User: The target is a DUF3077 domain-containing protein from Yersinia.

Target sequence: MPINQTNAVGKACQLASLLLAINCSDDPVSEFDKANLFDLAIDMSNQIVNYLVSVEASQGETSHV

Starting minibinder: SEEEKEEIRRLLREKRRLVEAVEVESEESKHAKRVLLALIEQQEKNVDKEPPDVEFTLQGRRITAAELSKVGAYLATKTVEIVVRLIKAENAN

In silico complex, binder last:
């Protein structure tokens, strides 16, 4: 599922909501689910960061110099 | 360790100021800001919690509940930064 300008904020909000939900559960079975959900969250964060990097590159190229 | 907890608290305070300062225009961005503030508050409470004595597998590694909690806090601070940068990028358009 590609991240683009129209869905990027929504996807980032979904990531934030996922993290919020993970920490609300006290169910013992959910401890295993928490680890899986953290793995998903890390994957989502990587996808969003990749989009950000591509946007920053296209908007003004690198400004490291 | 207590040093790591204090660093997490400092990061959370810094990110809270960042979230509070961001201008939000769309309903989606307004919702995102509320979720970020709730996430920061939750992580501030989590710093003081005692983790259970269990281990998990995360990305092929064995990780304790204490380490998982730190990963969660770190990921939350990174998420805040990501969302704020995305909102600012949308506002510039």
């Amino acid at each position: 599922m590609p991240i683009n300008q129209t869905n990027a904020v929504g996807k980032a909000c979904q990531l934030a909501s996922l993290l919020l939900a993970i920490n609300c559960s006290d169910d013992p079975v959910s401890e295993f689910d928490k680890a899986n959900l953290f793995d998903l969250a890390i994957d989502m964060s990587n996808q969003i960061v990749n989009y950000l990097v591509s946007v920053e590159a296209s908007q003004g190229e690198t400004s490291h110099v | 360790s207590e040093e790591e907890k204090e660093e997490i608290r400092r990061l959370l305070r810094e990110k809270r100021r960042l979230v509070e300062a961001v201008e939000v225009e769309s309903e989606e961005s307004k919702h995102a800001k509320r979720v970020l503030l709730a996430l920061i508050e939750q992580q501030e409470k989590n710093v003081d919690k005692e983790p259970p004595d269990v281990e998990f597998t995360l990305q092929g590694r064995r990780i304790t509940a204490a380490e998982l909690s730190k990963v969660g806090a770190y990921l939350a601070t990174k998420t805040v930064e990501i969302v704020v940068r995305l909102i600012k990028a949308e506002n510039a358009n």

Expert: All structures and outcomes described here are a structural model's predictions, plausible but unverified by experiment.

User: What does Q42→E do in the binder's second helix?

Expert: Predicted affinity stays about the same. Q42 rests against the target's L20 and N23 and hydrogen-bonds to N23. Glutamate keeps L20 and trades N23 for the target's C24, which suggests that the hydrogen bond is dispensable. The starting design remains the current lead.

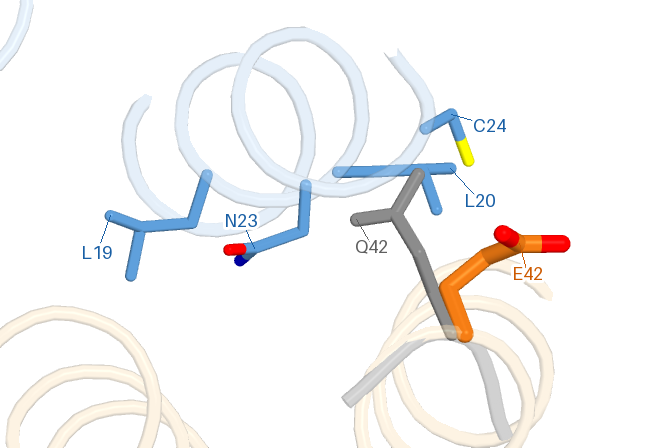
Binder change Q42→E, with the old side chain in gray, the new one in orange and target residues L19, L20, N23 and C24 in blue. Only one of the repeated predictions is pictured each time, with dashes for its possible hydrogen bonds; the text follows the consensus of the predictions, so the two can differ.

User: What about R85→V, in helix 3?

Expert: This also makes little difference to predicted binding, and it is not kept. Arginine lies against the target's L52 and forms a salt bridge with the target's E56. Valine loses the charge pair and only grazes L52, so the salt bridge appears to add little.

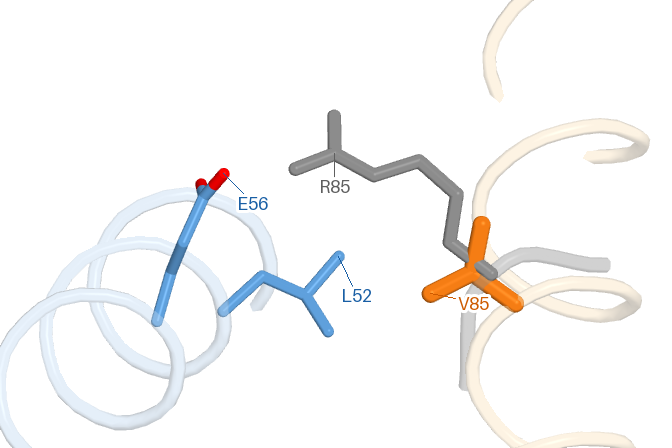
R85→V beside target residues L52 and E56.

User: And L68→I, in the same helix?

Expert: It is predicted to weaken binding, so L68 stays. Leucine sits against the target's aromatic F38, while isoleucine cannot be placed reliably. Branching closer to the backbone may fit this spot poorly, but there are no dependable new contacts to confirm that.

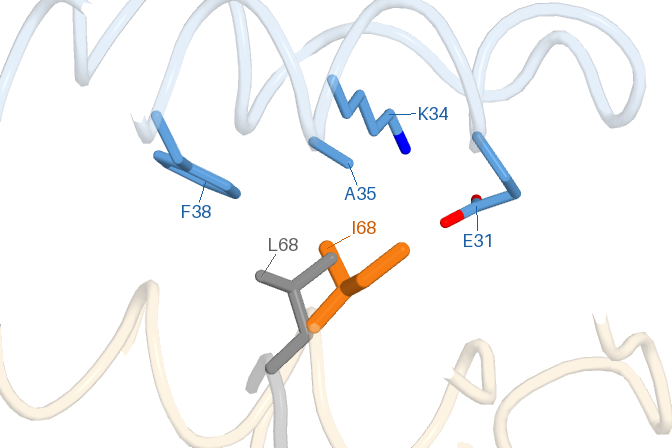
L68→I with target residues E31, K34, A35 and F38.

User: How does A89→L fare, near the end of helix 3?

Expert: Predicted affinity increases. Alanine makes no consistent contact with the target, whereas leucine reaches the target's V55. The longer side chain probably extends the hydrophobic interface by covering a surface that a methyl group cannot reach. This variant becomes the current lead.

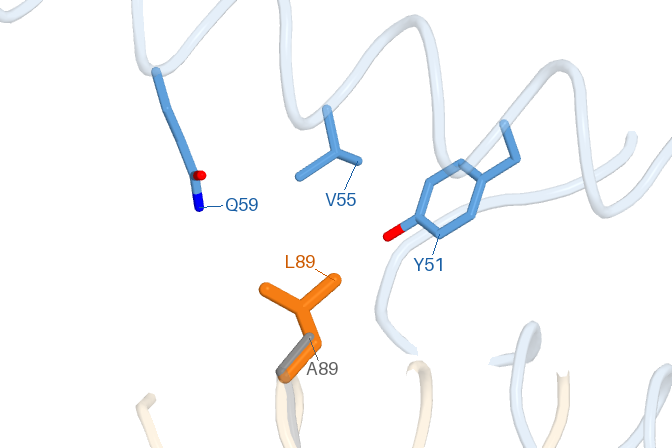
A89→L near target residues Y51, V55 and Q59.

User: What happens with L39→F in helix 2?

Expert: The variant is predicted to bind far more weakly. L39 nestles among the target's A16, L19 and L20, and the model finds no reliable placement for phenylalanine. Both side chains are hydrophobic, so the likely problem is shape, with a rigid ring too bulky for the space. L39 is retained.

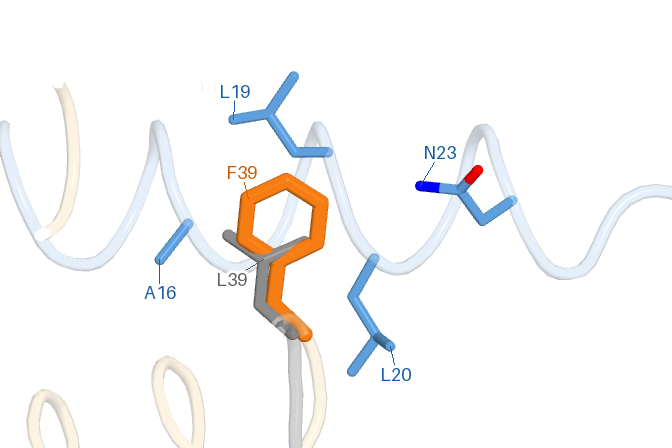
L39→F with target residues A16, L19, L20 and N23.

User: What does F56→Y do on the binder's first strand?

Expert: Predicted binding is essentially unchanged. Phenylalanine contacts the target's E31 and A35. Tyrosine keeps E31 and exchanges A35 for the target's K34, which the binder's L68 now also touches. The added hydroxyl seems to rearrange contacts without a net benefit, and the change is set aside.

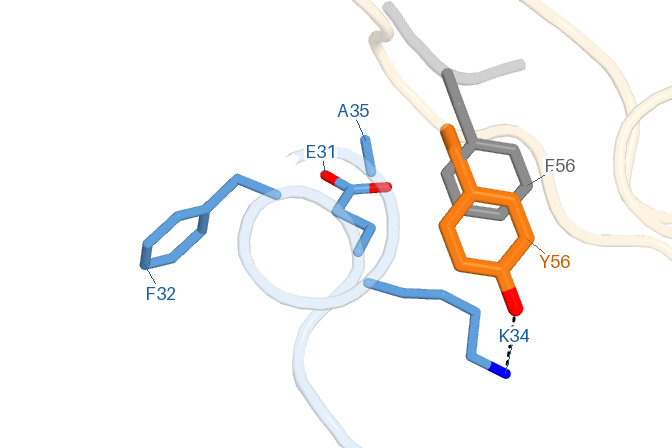
F56→Y beside target residues E31, F32, K34 and A35.

User: And L75→V, in the middle of helix 3?

Expert: Predicted affinity decreases. Leucine spans the target's L19 and A41, but the shorter valine reaches only L19. Elsewhere, binder L39 loses target A16, while binder H31 and E90 pick up target C13 and V9, respectively. Those gains apparently cannot replace leucine's reach, so L75 stays.

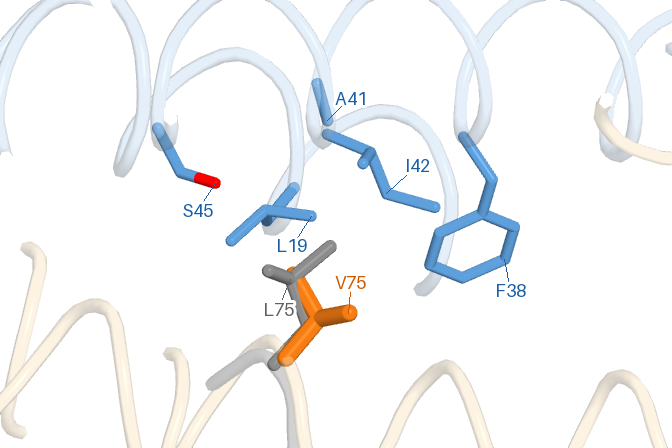
L75→V among target residues L19, F38, A41, I42 and S45.

User: What about T57→A, on the first strand?

Expert: The variant is predicted to bind about as tightly as the current lead. Threonine only brushes the target's A35 and D39, and alanine only A35. Binder E28 also loses its packing against target G10. Position 57 seems peripheral, and threonine remains.

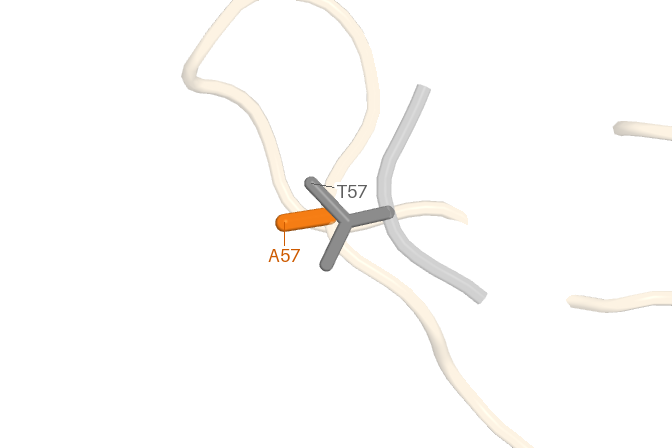
T57→A, with no target residue near enough to be drawn.

User: How does R85→F compare with the current lead?

Expert: It is predicted to bind more weakly, so R85 stays. Phenylalanine still touches the target's L52 but cannot pair with the target's E56. Valine gave up that salt bridge without a penalty in the starting design, so its loss alone is an unlikely explanation. The ring may instead shift how the binder sits: binder E28 loses its packing against target G10, and binder Q42 loses a hydrogen bond to the backbone of target L20.

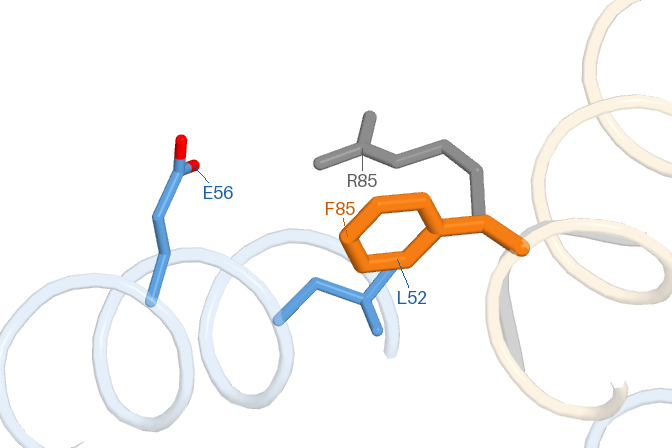
R85→F beside target residues L52 and E56.

User: What does V83→T do in helix 3?

Expert: This change is predicted to strengthen binding, and it joins L89 in the current lead. Threonine is about the size of valine, with a hydroxyl replacing a methyl group, and both contact the target's A12. Nearby, binder I87 gains target V9 while binder I82 loses target V49. A small adjustment of the helix may be responsible, since the contact at position 83 itself does not explain the gain.

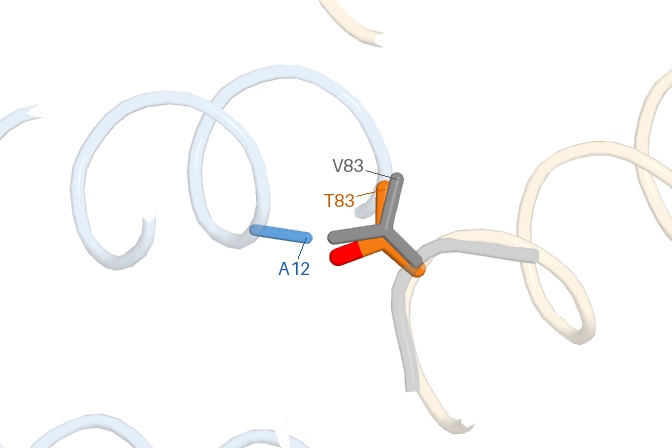
V83→T next to target residue A12.

User: And T83→I at that same position?

Expert: Predicted affinity decreases. Isoleucine also touches the target's A12, but binder I87 loses target V9, even as binder I82 gains target S45 and V49 and binder L58 gains target A35. Threonine outranks both valine and isoleucine, which suggests that a compact, more polar residue lets this helix settle better. T83 is kept.

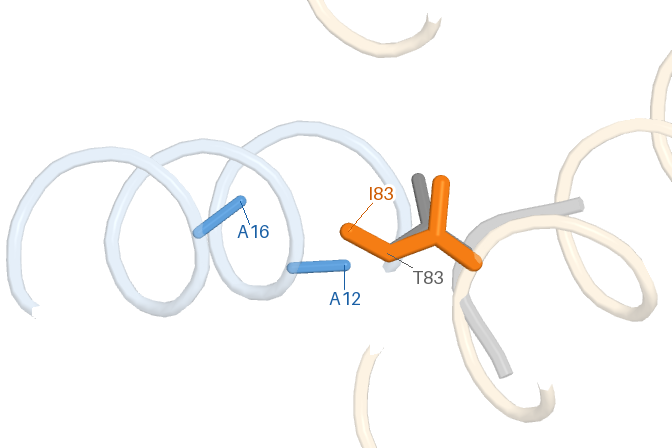
T83→I with target residues A12 and A16.

User: What about its neighbor, I82→F?

Expert: There is no appreciable shift in predicted affinity. Isoleucine lies against the target's I48 and L52, and phenylalanine keeps both while adding the target's V49. This hydrophobic patch seems to have room for a ring without rewarding it. The current lead retains I82.

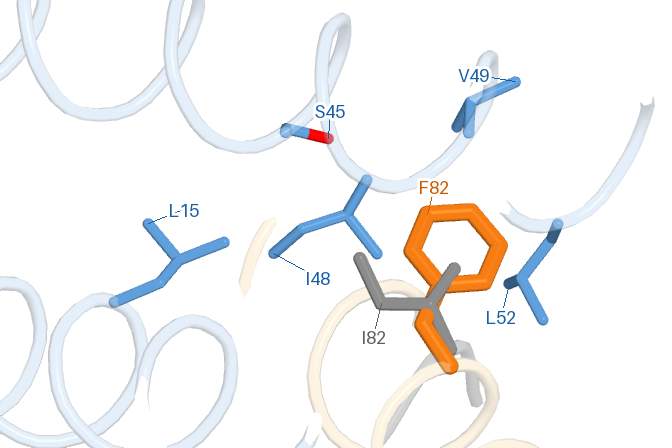
I82→F among target residues L15, S45, I48, V49 and L52.

User: How does L86→Q fare, one helical turn along?

Expert: Predicted affinity decreases sharply. Leucine fits against the target's A8, Y51 and L52, whereas the position of glutamine is too uncertain to assign contacts. A polar amide would probably shed water in this largely nonpolar site without finding good hydrogen-bond partners. L86 stays.

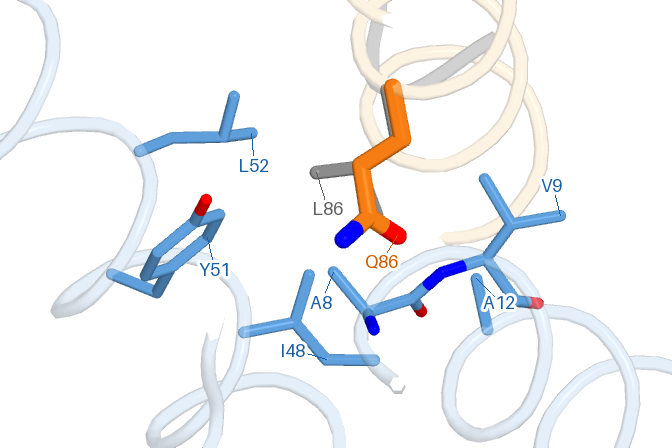
L86→Q, with the variant overlaid on the earlier design's pose, near target residues A8, V9, A12, I48, Y51 and L52.

User: What happens with E28→D in helix 2?

Expert: Predicted binding holds roughly steady. Glutamate contacts the target's V9 and G10 and hydrogen-bonds to the G10 backbone. The shorter aspartate only skims both residues, while binder V71 gains a contact with target F38. The hydrogen bond appears either minor or compensated for, and E28 remains.

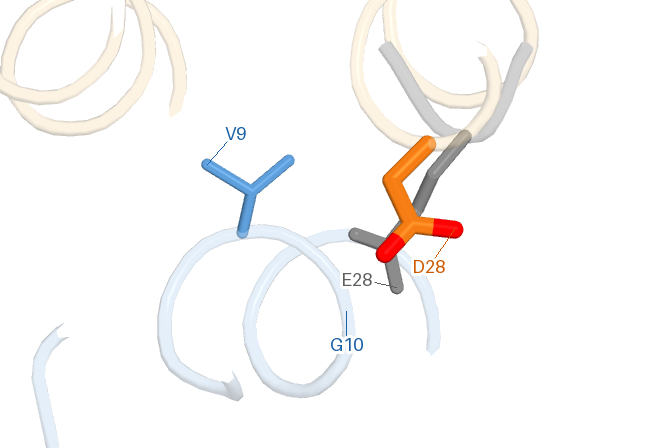
E28→D beside target residues V9 and G10.

User: What does F56→V do on the first strand?

Expert: The variant is predicted to bind more tightly. Valine keeps phenylalanine's contacts with the target's E31 and A35 and adds the target's F32. Binder V54 and A65 also reach E31, and binder L75 gains target I42. Valine suits a strand, and removing the ring may let this region sit closer to the target, which would fit tyrosine's lack of benefit. V56 joins T83 and L89 in the current lead.

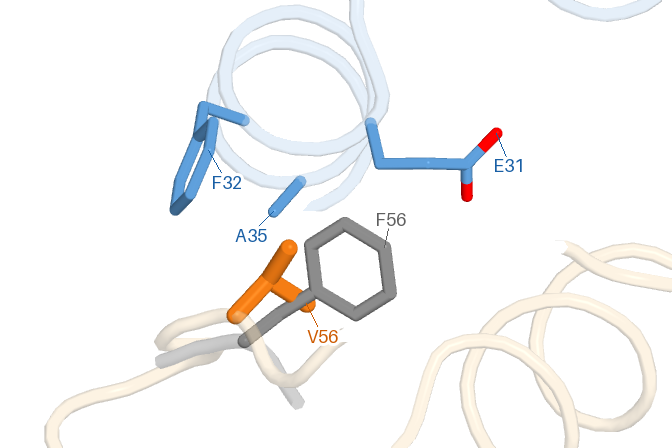
F56→V with target residues E31, F32 and A35.

User: How does Q42→E behave in this background?

Expert: As in the first step, predicted affinity is about the same. Here glutamine touches the target's L20 and N23 and hydrogen-bonds to the L20 backbone. Glutamate keeps only the packing against L20. A new hydrogen bond from binder N46 to target N23, and a contact between binder E90 and target V9, may offset the loss. Q42 stays.

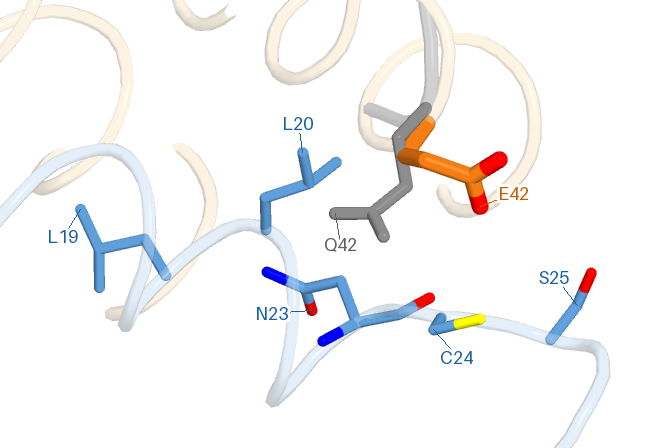
Q42→E near target residues L19, L20, N23, C24 and S25.

User: And N46→R, in the binder's second helix?

Expert: This leaves predicted binding much as it is. Asparagine has no persistent target contact in the current lead. Arginine rests against the target's N23 and hydrogen-bonds to its backbone, but also brings a positive charge close to the target's K34. Binder Q43 gains a hydrogen bond to N23, while binder Q42 loses both its N23 contact and its hydrogen bond to target L20. The gains and costs plausibly cancel, and the change is not carried forward.

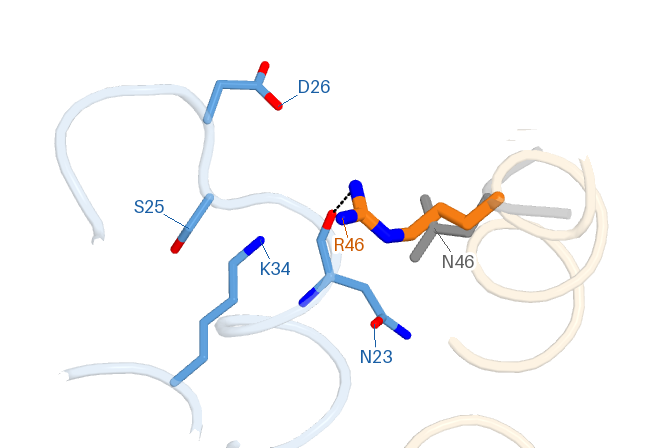
N46→R with target residues N23, S25, D26 and K34.

User: Which design ranks best overall?

Expert: The one carrying F56→V + V83→T + A89→L, which is predicted to bind far more tightly than the starting design.

Final sequence: SEEEKEEIRRLLREKRRLVEAVEVESEESKHAKRVLLALIEQQEKNVDKEPPDVEVTLQGRRITAAELSKVGAYLATKTVEITVRLIKLENAN

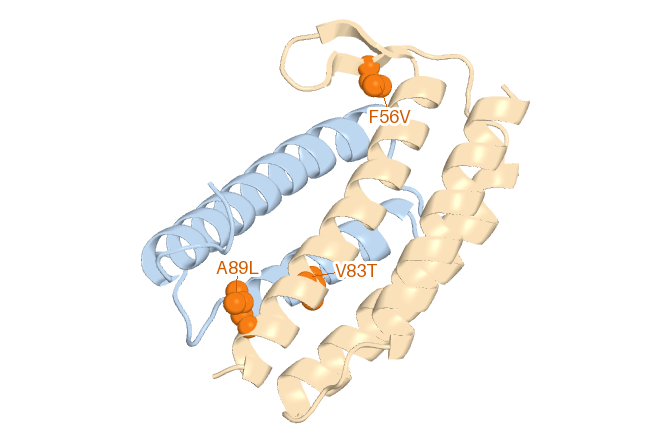
The whole final complex, with the target in pale blue, the binder in pale orange and the side chains that differ from the start as orange spheres.

User: What does this target want from a binder?

Expert: The predictions favor well-fitted aliphatic side chains against the target's helices. Four binder leucines appear to carry the interface: L39 on target A16, L19 and L20; L68 on target K34, A35 and F38; L75 on target L19, A41 and I42; and L86 on target A8, Y51 and L52. Around them, the favored binder residues are a leucine at 89 to reach target V55, a compact threonine at 83 opposite target A12, and a small, branched valine at 56 against target E31, F32 and A35.

Polar contacts from binder positions 28, 42, 46 and 85 seem more negotiable, and extra contacts do not by themselves raise predicted affinity. The changes to avoid most are phenylalanine at 39 and glutamine at 86, which probably bring too much bulk and too much polarity, respectively. The predictions also disfavor shortening L75 to valine, placing isoleucine at 68 or 83, and placing phenylalanine at 85.